Designing a helical minibinder against a putative inner membrane protein from Buttiauxella noackiae

Target sequence, possibly one domain of the protein: MRFQSDVKHAIKVIGNEIVKSQDSFLVIKKNGQSIDLIQDNQVAFLKKGMITLHRVDDGMLTNYIKAPAIIGLGHVCDSNLNHFIQCETECSMWVVDTKVMFDIFSEKDLWKNAFFIIRKYLYLFLT

Starting binder sequence: MKKKKKKDRRDMKRKVFILFVKFLTEVIRKIKSFSDHHGHDDENIEEEIEEIFEFFEEIFIEFFEAIDKEEEQ

The two are predicted to dock like this:
């Protein structure tokens, strides 16, 4: 399916730009540790592992996301903290501030790729 | 001069992206609210959301093509 191929390509391209950025940093989390990307206004390239999404109000597990993935990009519309992220396995990820991520999109003209990421993941953070 | 036009195009693309994501978010919230209120099947809502993403993708591409065409002039 063409969309699935476009998403995989977008993850590779954007993930590589995040890793190459001087403003990104590597984070390694153990199974069970939480990640505060939404509250910290950050975007991450999940390189290894699996994360779970949990609703803040009741802690209910709503979704799983398996590496490779770009997470946290949907913050542009609302800073409402409806979900928190927890590592289901050991996870490795490269983290960058949302402002830096948008500068990368601008410099490299990656807005179409960014939209494929939004299309893939946005709904998961709204439920 | 040409630096200003290039900066203006980059600014426009950023604005278009942010606007589309915000608008798309509100559309999805409205559909979810309607579905919850009327007891719609969760499987059916996923298809509706996919159709909305396809519609927004089409419009998104058209706007970016329009911005790029202005650069050719």
């Amino acid at each position: 399916m063409r969309f699935q191929s476009d998403v995989k390509h977008a993850i590779k391209v954007i993930g590589n730009e995040i890793v190459k950025s001087q403003d990104s940093f590597l984070v390694i989390k153990k199974n069970g540790q939480s990640i505060d990307l939404i509250q910290d206004n950050q975007v991450a390239f999940l390189k290894k592992g699996m994360i779970t999404l949990h609703r803040v109000d009741d802690g209910m597990l709503t979704n799983y996301i398996k590496a490779p993935a770009i997470i946290g990009l949907g913050h542009v519309c609302d800073s409402n903290l409806n979900h928190f992220i927890q590592c289901e396995t050991e996870c490795s990820m490269w983290v960058v501030d949302t402002k830096v991520m948008f500068d990368i999109f601008s410099e490299k003209d990656l807005w179409k790729n960014a939209f494929f990421i939004i299309r893939k993941y946005l709904y998961l953070f709204l439920t | 001069m040409k630096k200003k036009k290039k900066k203006d195009r980059r600014d426009m693309k950023r604005k278009v992206f942010i606007l589309f994501v915000k608008f798309l978010t509100e559309v999805i919230r409205k559909i979810k609210s309607f579905s919850d209120h009327h007891g719609h099947d969760d499987e059916n809502i996923e298809e509706e959301i996919e159709e909305i993403f396809e519609f927004f993708e089409e419009i998104f591409i058209e706007f970016f093509e329009a911005i790029d065409k202005e650069e050719e002039q």

The site is mostly helical. Its nonpolar surface includes the target's Phe102, Trp111, Phe115, Ile118, Leu122, Tyr123 and Leu126, with charged Asp78, Asp109, Lys112 and Arg119 among or beside them. The 73-residue binder lays two helices against it. All structures and binding effects here are computed, not measured, and may be mistaken. Every edit is to the binder, and is carried forward only if its mutant becomes the running best.

The first mutant changes Val21 to Thr and Phe64 to Ile. Val21, in the first helix, rests on the target's Ile118, and Phe64, in the second, on its Trp111. Predicted binding moves in neither direction, so the starting design stays. Thr21 adds the target's Cys77 and Phe115 while Ile64 only grazes Trp111, so gain and loss may cancel.

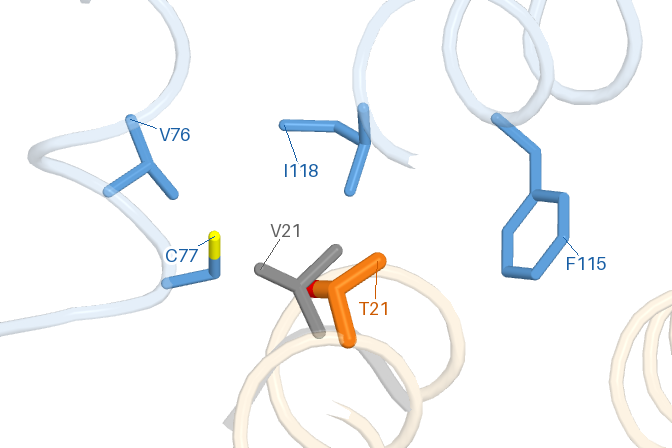
Val21 to Thr, old side chain gray and new orange, with the target's Val76, Cys77, Phe115 and Ile118 in blue. Each close-up shows one of several predicted models, with close polar atoms joined by dashes; the description keeps to bonds found in a majority of the models.

Next come Met1 to Ser, in a loop with no lasting target contact, and Lys32 to Met, where the lysine brushes the target's Leu126. Judged against the running best, the pair improves predicted binding, and both edits are kept. Met32 lies against the target's Tyr123, Leu126 and Thr127. Ser1 remains uninvolved, so the likelier cause is an uncharged, flexible side chain covering this largely nonpolar patch.

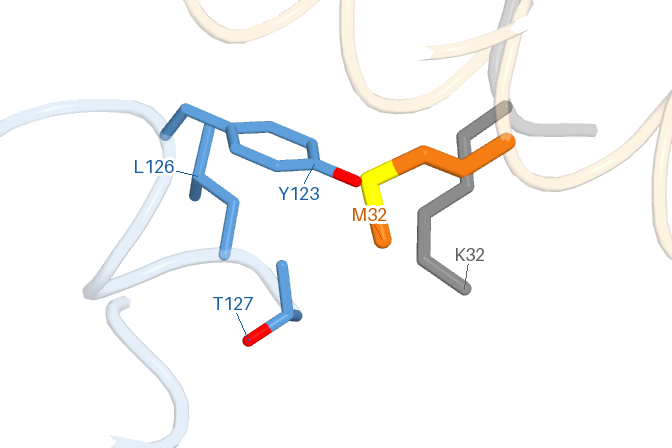
Lys32 to Met, with the target's Tyr123, Leu126 and Thr127.

Arg10 to Lys accompanies Ile28 to Leu. Arg10 skims the target's Ser106 and Glu107, and Ile28 sits on its Tyr123 and Leu126. The predicted affinity roughly equals that of the running best. Lys10 is just as peripheral, and Leu28 trades Tyr123 for Leu122. Both edits preserve the original chemistry, which probably explains the tolerance.

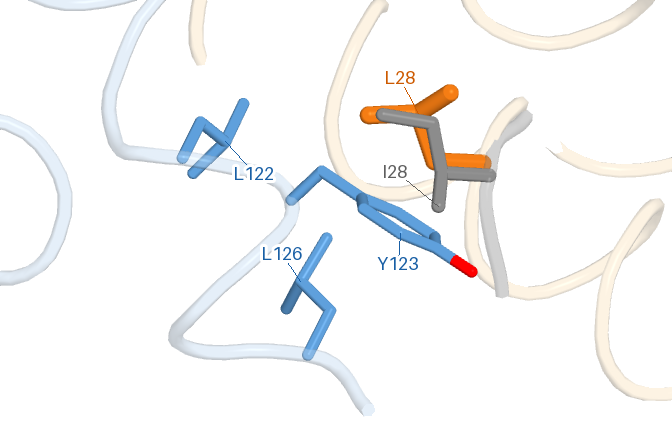
Ile28 to Leu, with the target's Leu122, Tyr123 and Leu126.

Lys13 to Leu is paired with Met32 to Gln. Lys13 forms a salt bridge with the target's Asp109 and leans on Trp111, while Met32 covers the Tyr123 patch. The predicted effect is strongly unfavorable. Leu13 keeps only Trp111, Gln32 keeps only Leu126, and the binder's Arg14 loses several contacts. Lost charge pairing and lost nonpolar cover could both contribute.

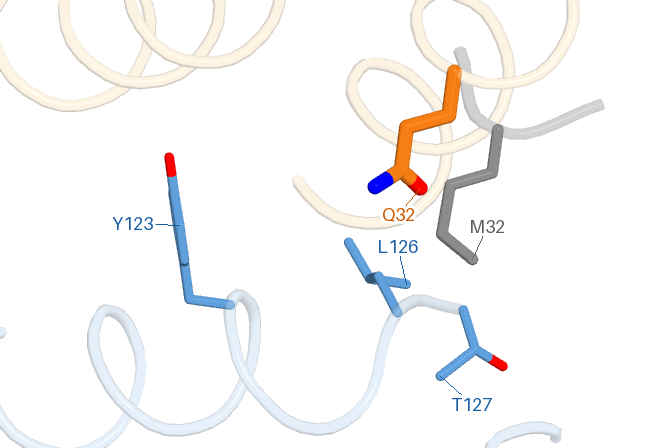
Met32 to Gln, with the target's Tyr123, Leu126 and Thr127.

Another mutant takes Lys13, the partner of Asp109, to Phe, and Ile61, which rests on the target's Lys112, to Glu. Predicted binding goes down. Glu61 makes a salt bridge with Lys112, but Phe13 touches only Trp111. The new charge pair apparently does not make up for the lost one.

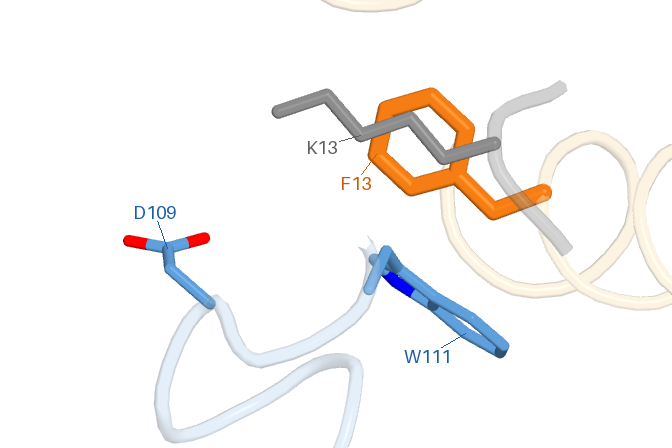
Lys13 to Phe, with the target's Asp109 and Trp111.

Val21 to Thr and Phe64 to Ile return, now alongside Ser1 and Met32. Here Val21 touches the target's Cys77 and Ile118, and Phe64 its Trp111. Against the running best, modelled binding improves, and both edits are kept. Thr21 holds the same partners, Ile64 shifts to Lys112, and the binder's Leu24, Phe53 and Phe56 pick up Leu122, Tyr123 and Phe115 respectively. The helices may settle differently, though the contacts do not clearly explain why this pair was neutral before.

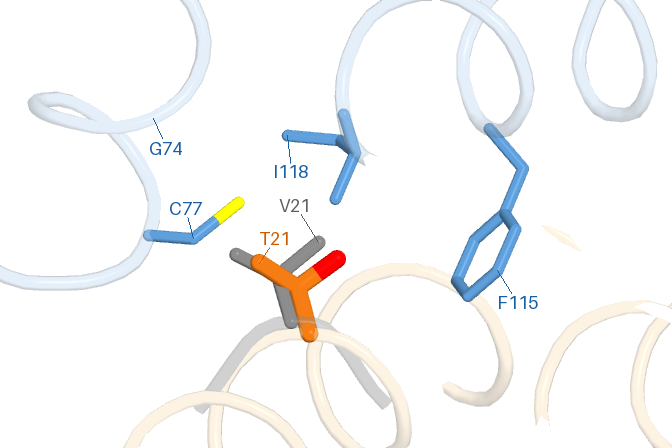
Val21 to Thr, with the target's Gly74, Cys77, Phe115 and Ile118.

Thr25 to Ser comes with Glu57 to Lys. Thr25 meets the target's Asp78 and Leu126, while Glu57 lies across Phe115 and Phe116 and pairs with Arg119. The expected affinity trails that of the running best. Ser25, lacking the methyl group, hardly reaches the surface. Lys57 keeps the aromatic contacts but loses the salt bridge, and a positive charge probably suits the neighborhood of Arg119 poorly.

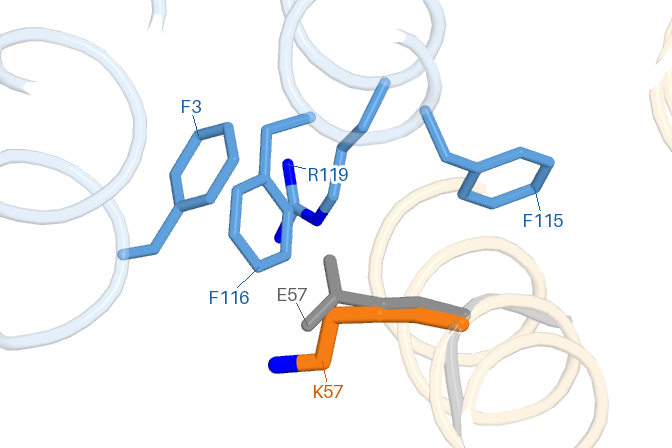
Glu57 to Lys, with the target's Phe3, Phe115, Phe116 and Arg119.

The next edits are Phe17 to Trp and Thr25 to Leu. Phe17 nests among the target's Leu73, Phe102, Trp111, Ala114, Phe115 and Ile118, and Thr25 touches Asp78 and Leu126. The effect on predicted binding is unfavorable. Trp17 keeps the same neighbors and Leu25 adds Cys77 and Leu122, but the binder's Ile28 loses Tyr123 and Met32 loses Thr127. The extra bulk may lift this end of the helix.

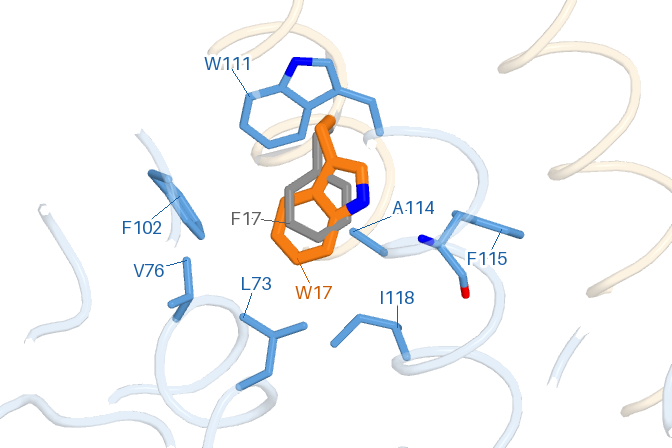
Phe17 to Trp, with the target's Leu73, Phe102, Trp111, Ala114, Phe115 and Ile118.

Arg10 to Lys, at the fringe by the target's Ser106 and Glu107, is now combined with Met32 to Lys, on the Tyr123 patch. Computed binding falls. Lys10 remains marginal, while Lys32 retains only Leu126. Since Lys10 appeared in a neutral mutant earlier, restoring a charge at position 32 is the likelier cause.

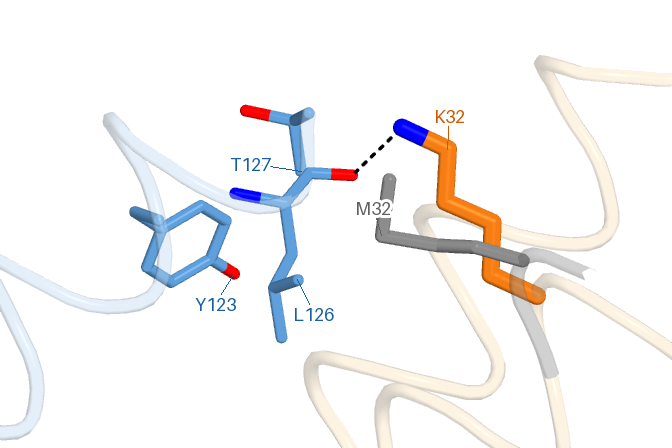
Met32 to Lys, with the target's Tyr123, Leu126 and Thr127.

In the second helix, Glu50 to Asp joins Phe60 to Tyr. Glu50 pairs with the target's Arg119, and Phe60 contacts Trp111 and Phe115. Judged against the running best, predicted binding is about unchanged, and neither edit is kept. Asp50 preserves the salt bridge, and Tyr60 adds a hydrogen bond to the Trp111 backbone. Lost packing by the binder's Phe56 and Ile61 may offset that bond.

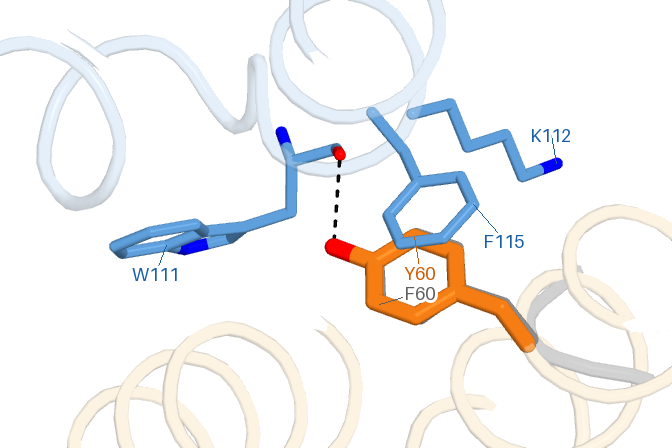
Phe60 to Tyr, with the target's Trp111, Lys112 and Phe115.

Phe17 to Tyr and Ile28 to Lys alter the residue in the Phe102 pocket and the one on the target's Tyr123 and Leu126. The predicted affinity falls far short of the running best. Tyr17 hydrogen bonds to the backbone of Ala114 and Lys28 to that of Leu122, but they lose Leu73 and Tyr123 respectively. Burying polar groups in nonpolar surroundings probably costs more than these bonds repay.

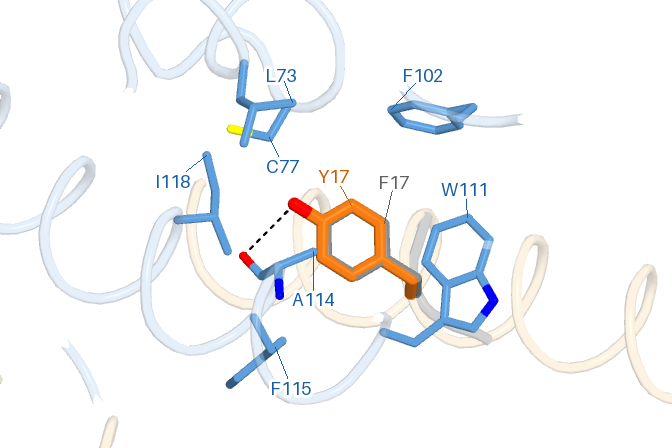
Phe17 to Tyr, with the target's Leu73, Phe102, Trp111, Ala114, Phe115 and Ile118.

Lys13 to Leu is then tried with Ile64 to Arg. Lys13 pairs with the target's Asp109, and Ile64 touches its Lys112. The modelled effect is heavily unfavorable. Leu13 retains Trp111, and Arg64 takes over the salt bridge to Asp109 while leaving Lys112. Supplying the charge from the other helix seems to be no substitute.

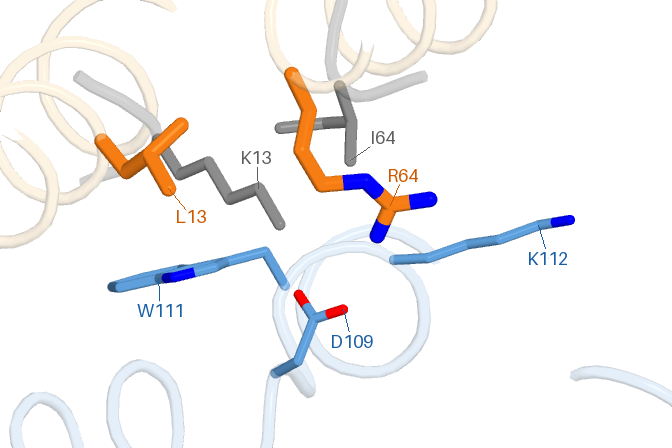
Lys13 to Leu and Ile64 to Arg, with the target's Asp109, Trp111 and Lys112.

Phe20 to Asp and Leu24 to Gln sit a turn apart, where Phe20 grazes the target's Phe115 and Leu24 rests on Leu122. Predicted binding drops sharply. The model cannot place this binder reliably, so no new contacts can be described. Polar side chains may disrupt the nonpolar face or the packing between the binder's helices.

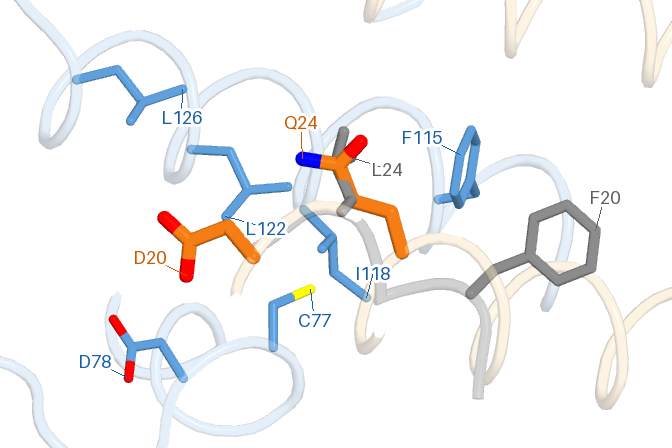
Phe20 to Asp and Leu24 to Gln, with the target's Phe115, Ile118, Leu122 and Leu126.

Met32 to Ala, on the Tyr123 patch, comes with Ile61 to Phe, on the target's Lys112 and Phe116. Relative to the running best, expected binding hardly changes. Ala32 only skims Thr127, and Phe61 keeps the same partners. Either the larger ring compensates, or avoiding a long polar side chain at position 32 matters more than filling the space.

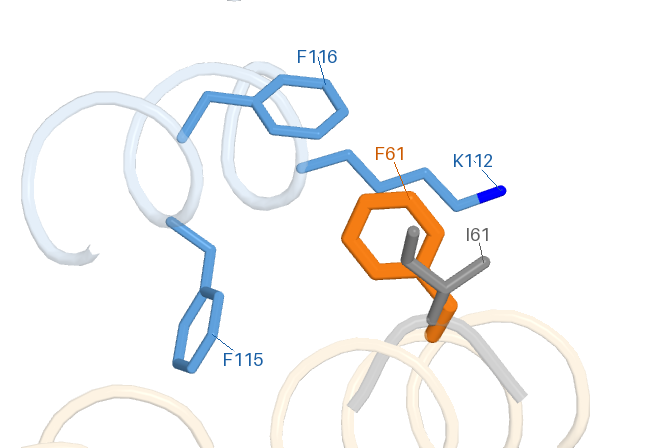
Ile61 to Phe, with the target's Lys112, Phe115 and Phe116.

Lys13 to Phe and Ile64 to Phe replace the residues facing the target's Asp109 and Lys112. The computed affinity lies well below that of the running best. Phe13 keeps only Trp111, Phe64 finds no stable partner, and the binder's Phe17 loses Phe115. Every mutant replacing Lys13 has fared worse, suggesting that its charge matters, although none changes it alone.

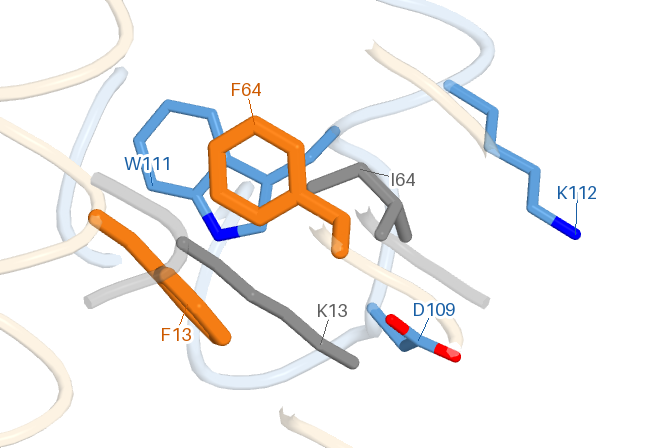
Lys13 to Phe and Ile64 to Phe, with the target's Asp109, Trp111 and Lys112.

Glu54 to Ala and Phe56 to Ser shorten a salt bridge partner of the target's Arg119 and a ring touching its Phe115. The predicted effect is unfavorable. Both new side chains scarcely reach those residues, and the binder's Ile28 and Met32 slip off Tyr123. Either truncation could be responsible.

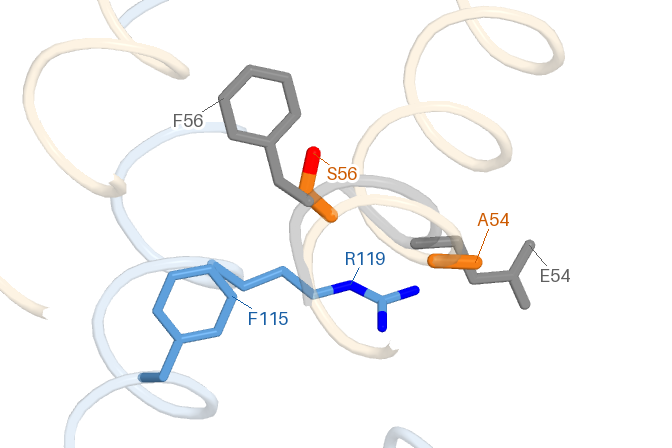
Glu54 to Ala and Phe56 to Ser, with the target's Phe115 and Arg119.

Arg10 to Met is combined with Phe60 to Tyr. Arg10 brushes the target's Ser106 and Glu107, and Phe60 lies on Trp111 and Phe115. Predicted binding rises, and both edits are kept. Met10 settles against Ser106 and Asp109, and Tyr60 again adds its hydrogen bond to the Trp111 backbone. Tyr60 brought no net gain beside Asp50, which hints at Met10 or the combination, but neither edit is isolated.

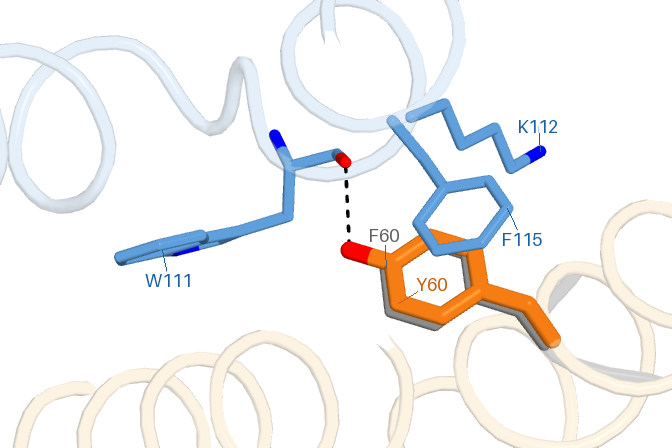
Phe60 to Tyr, with the target's Trp111, Lys112 and Phe115.

Tyr60 to Leu and Ile61 to Met change the hydrogen bond donor to the target's Trp111 and the residue on its Lys112. Judged against the running best, modelled binding is much the same, and neither is kept. Leu60 holds only Phe115, while Met61 reaches both Trp111 and Lys112. The binder's Lys13 also loses its salt bridge, so new packing by Ile18, Leu24 and Thr25 may compensate.

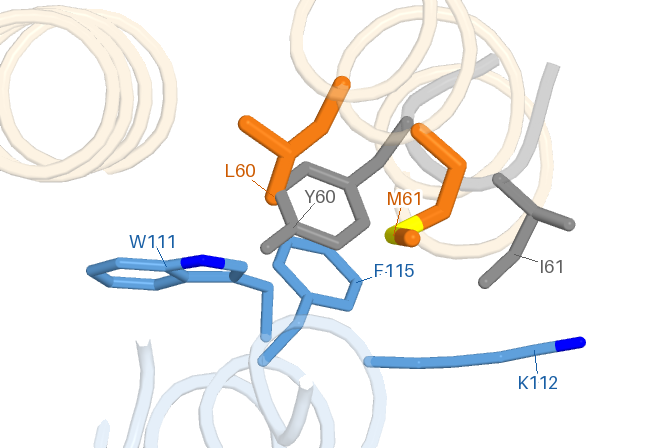
Tyr60 to Leu and Ile61 to Met, with the target's Trp111, Lys112 and Phe115.

The overall best carries Ser1, Met10, Thr21, Met32, Tyr60 and Ile64. It is predicted to bind far better than the start, with a confidently modelled interface.

Final binder sequence: SKKKKKKDRMDMKRKVFILFTKFLTEVIRKIMSFSDHHGHDDENIEEEIEEIFEFFEEIYIEFIEAIDKEEEQ

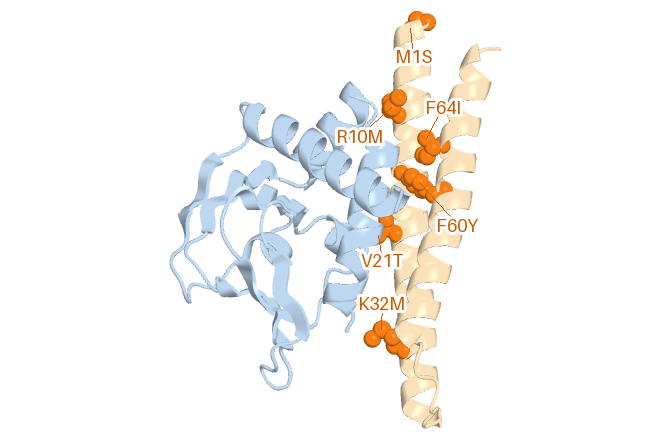
The final complex, target pale blue and binder pale orange, with side chains that differ from the start as orange spheres.

The predictions favor a largely nonpolar first helix face, with Phe17 in the pocket around the target's Phe102 and Trp111, Phe20 on Phe115, Leu24 on Leu122, and Ile or Leu at position 28 by Leu126. Threonine suits positions 21 and 25, and methionine suits the ends of this face at 10 and 32. On the second helix they favor Phe53 and Phe56, Tyr60 against Trp111, and nonpolar residues at 61 and 64 beside Lys112.

Around that core, the predictions favor Lys13 facing the target's Asp109 and acidic residues at 50, 54 and 57 near Arg119. With the caution that edits always come in pairs, they argue against replacing Lys13 with a nonpolar residue, enlarging Phe17 or giving it a hydroxyl, putting lysine at 57, and placing charged or long polar side chains at 20, 24, 28 or 32.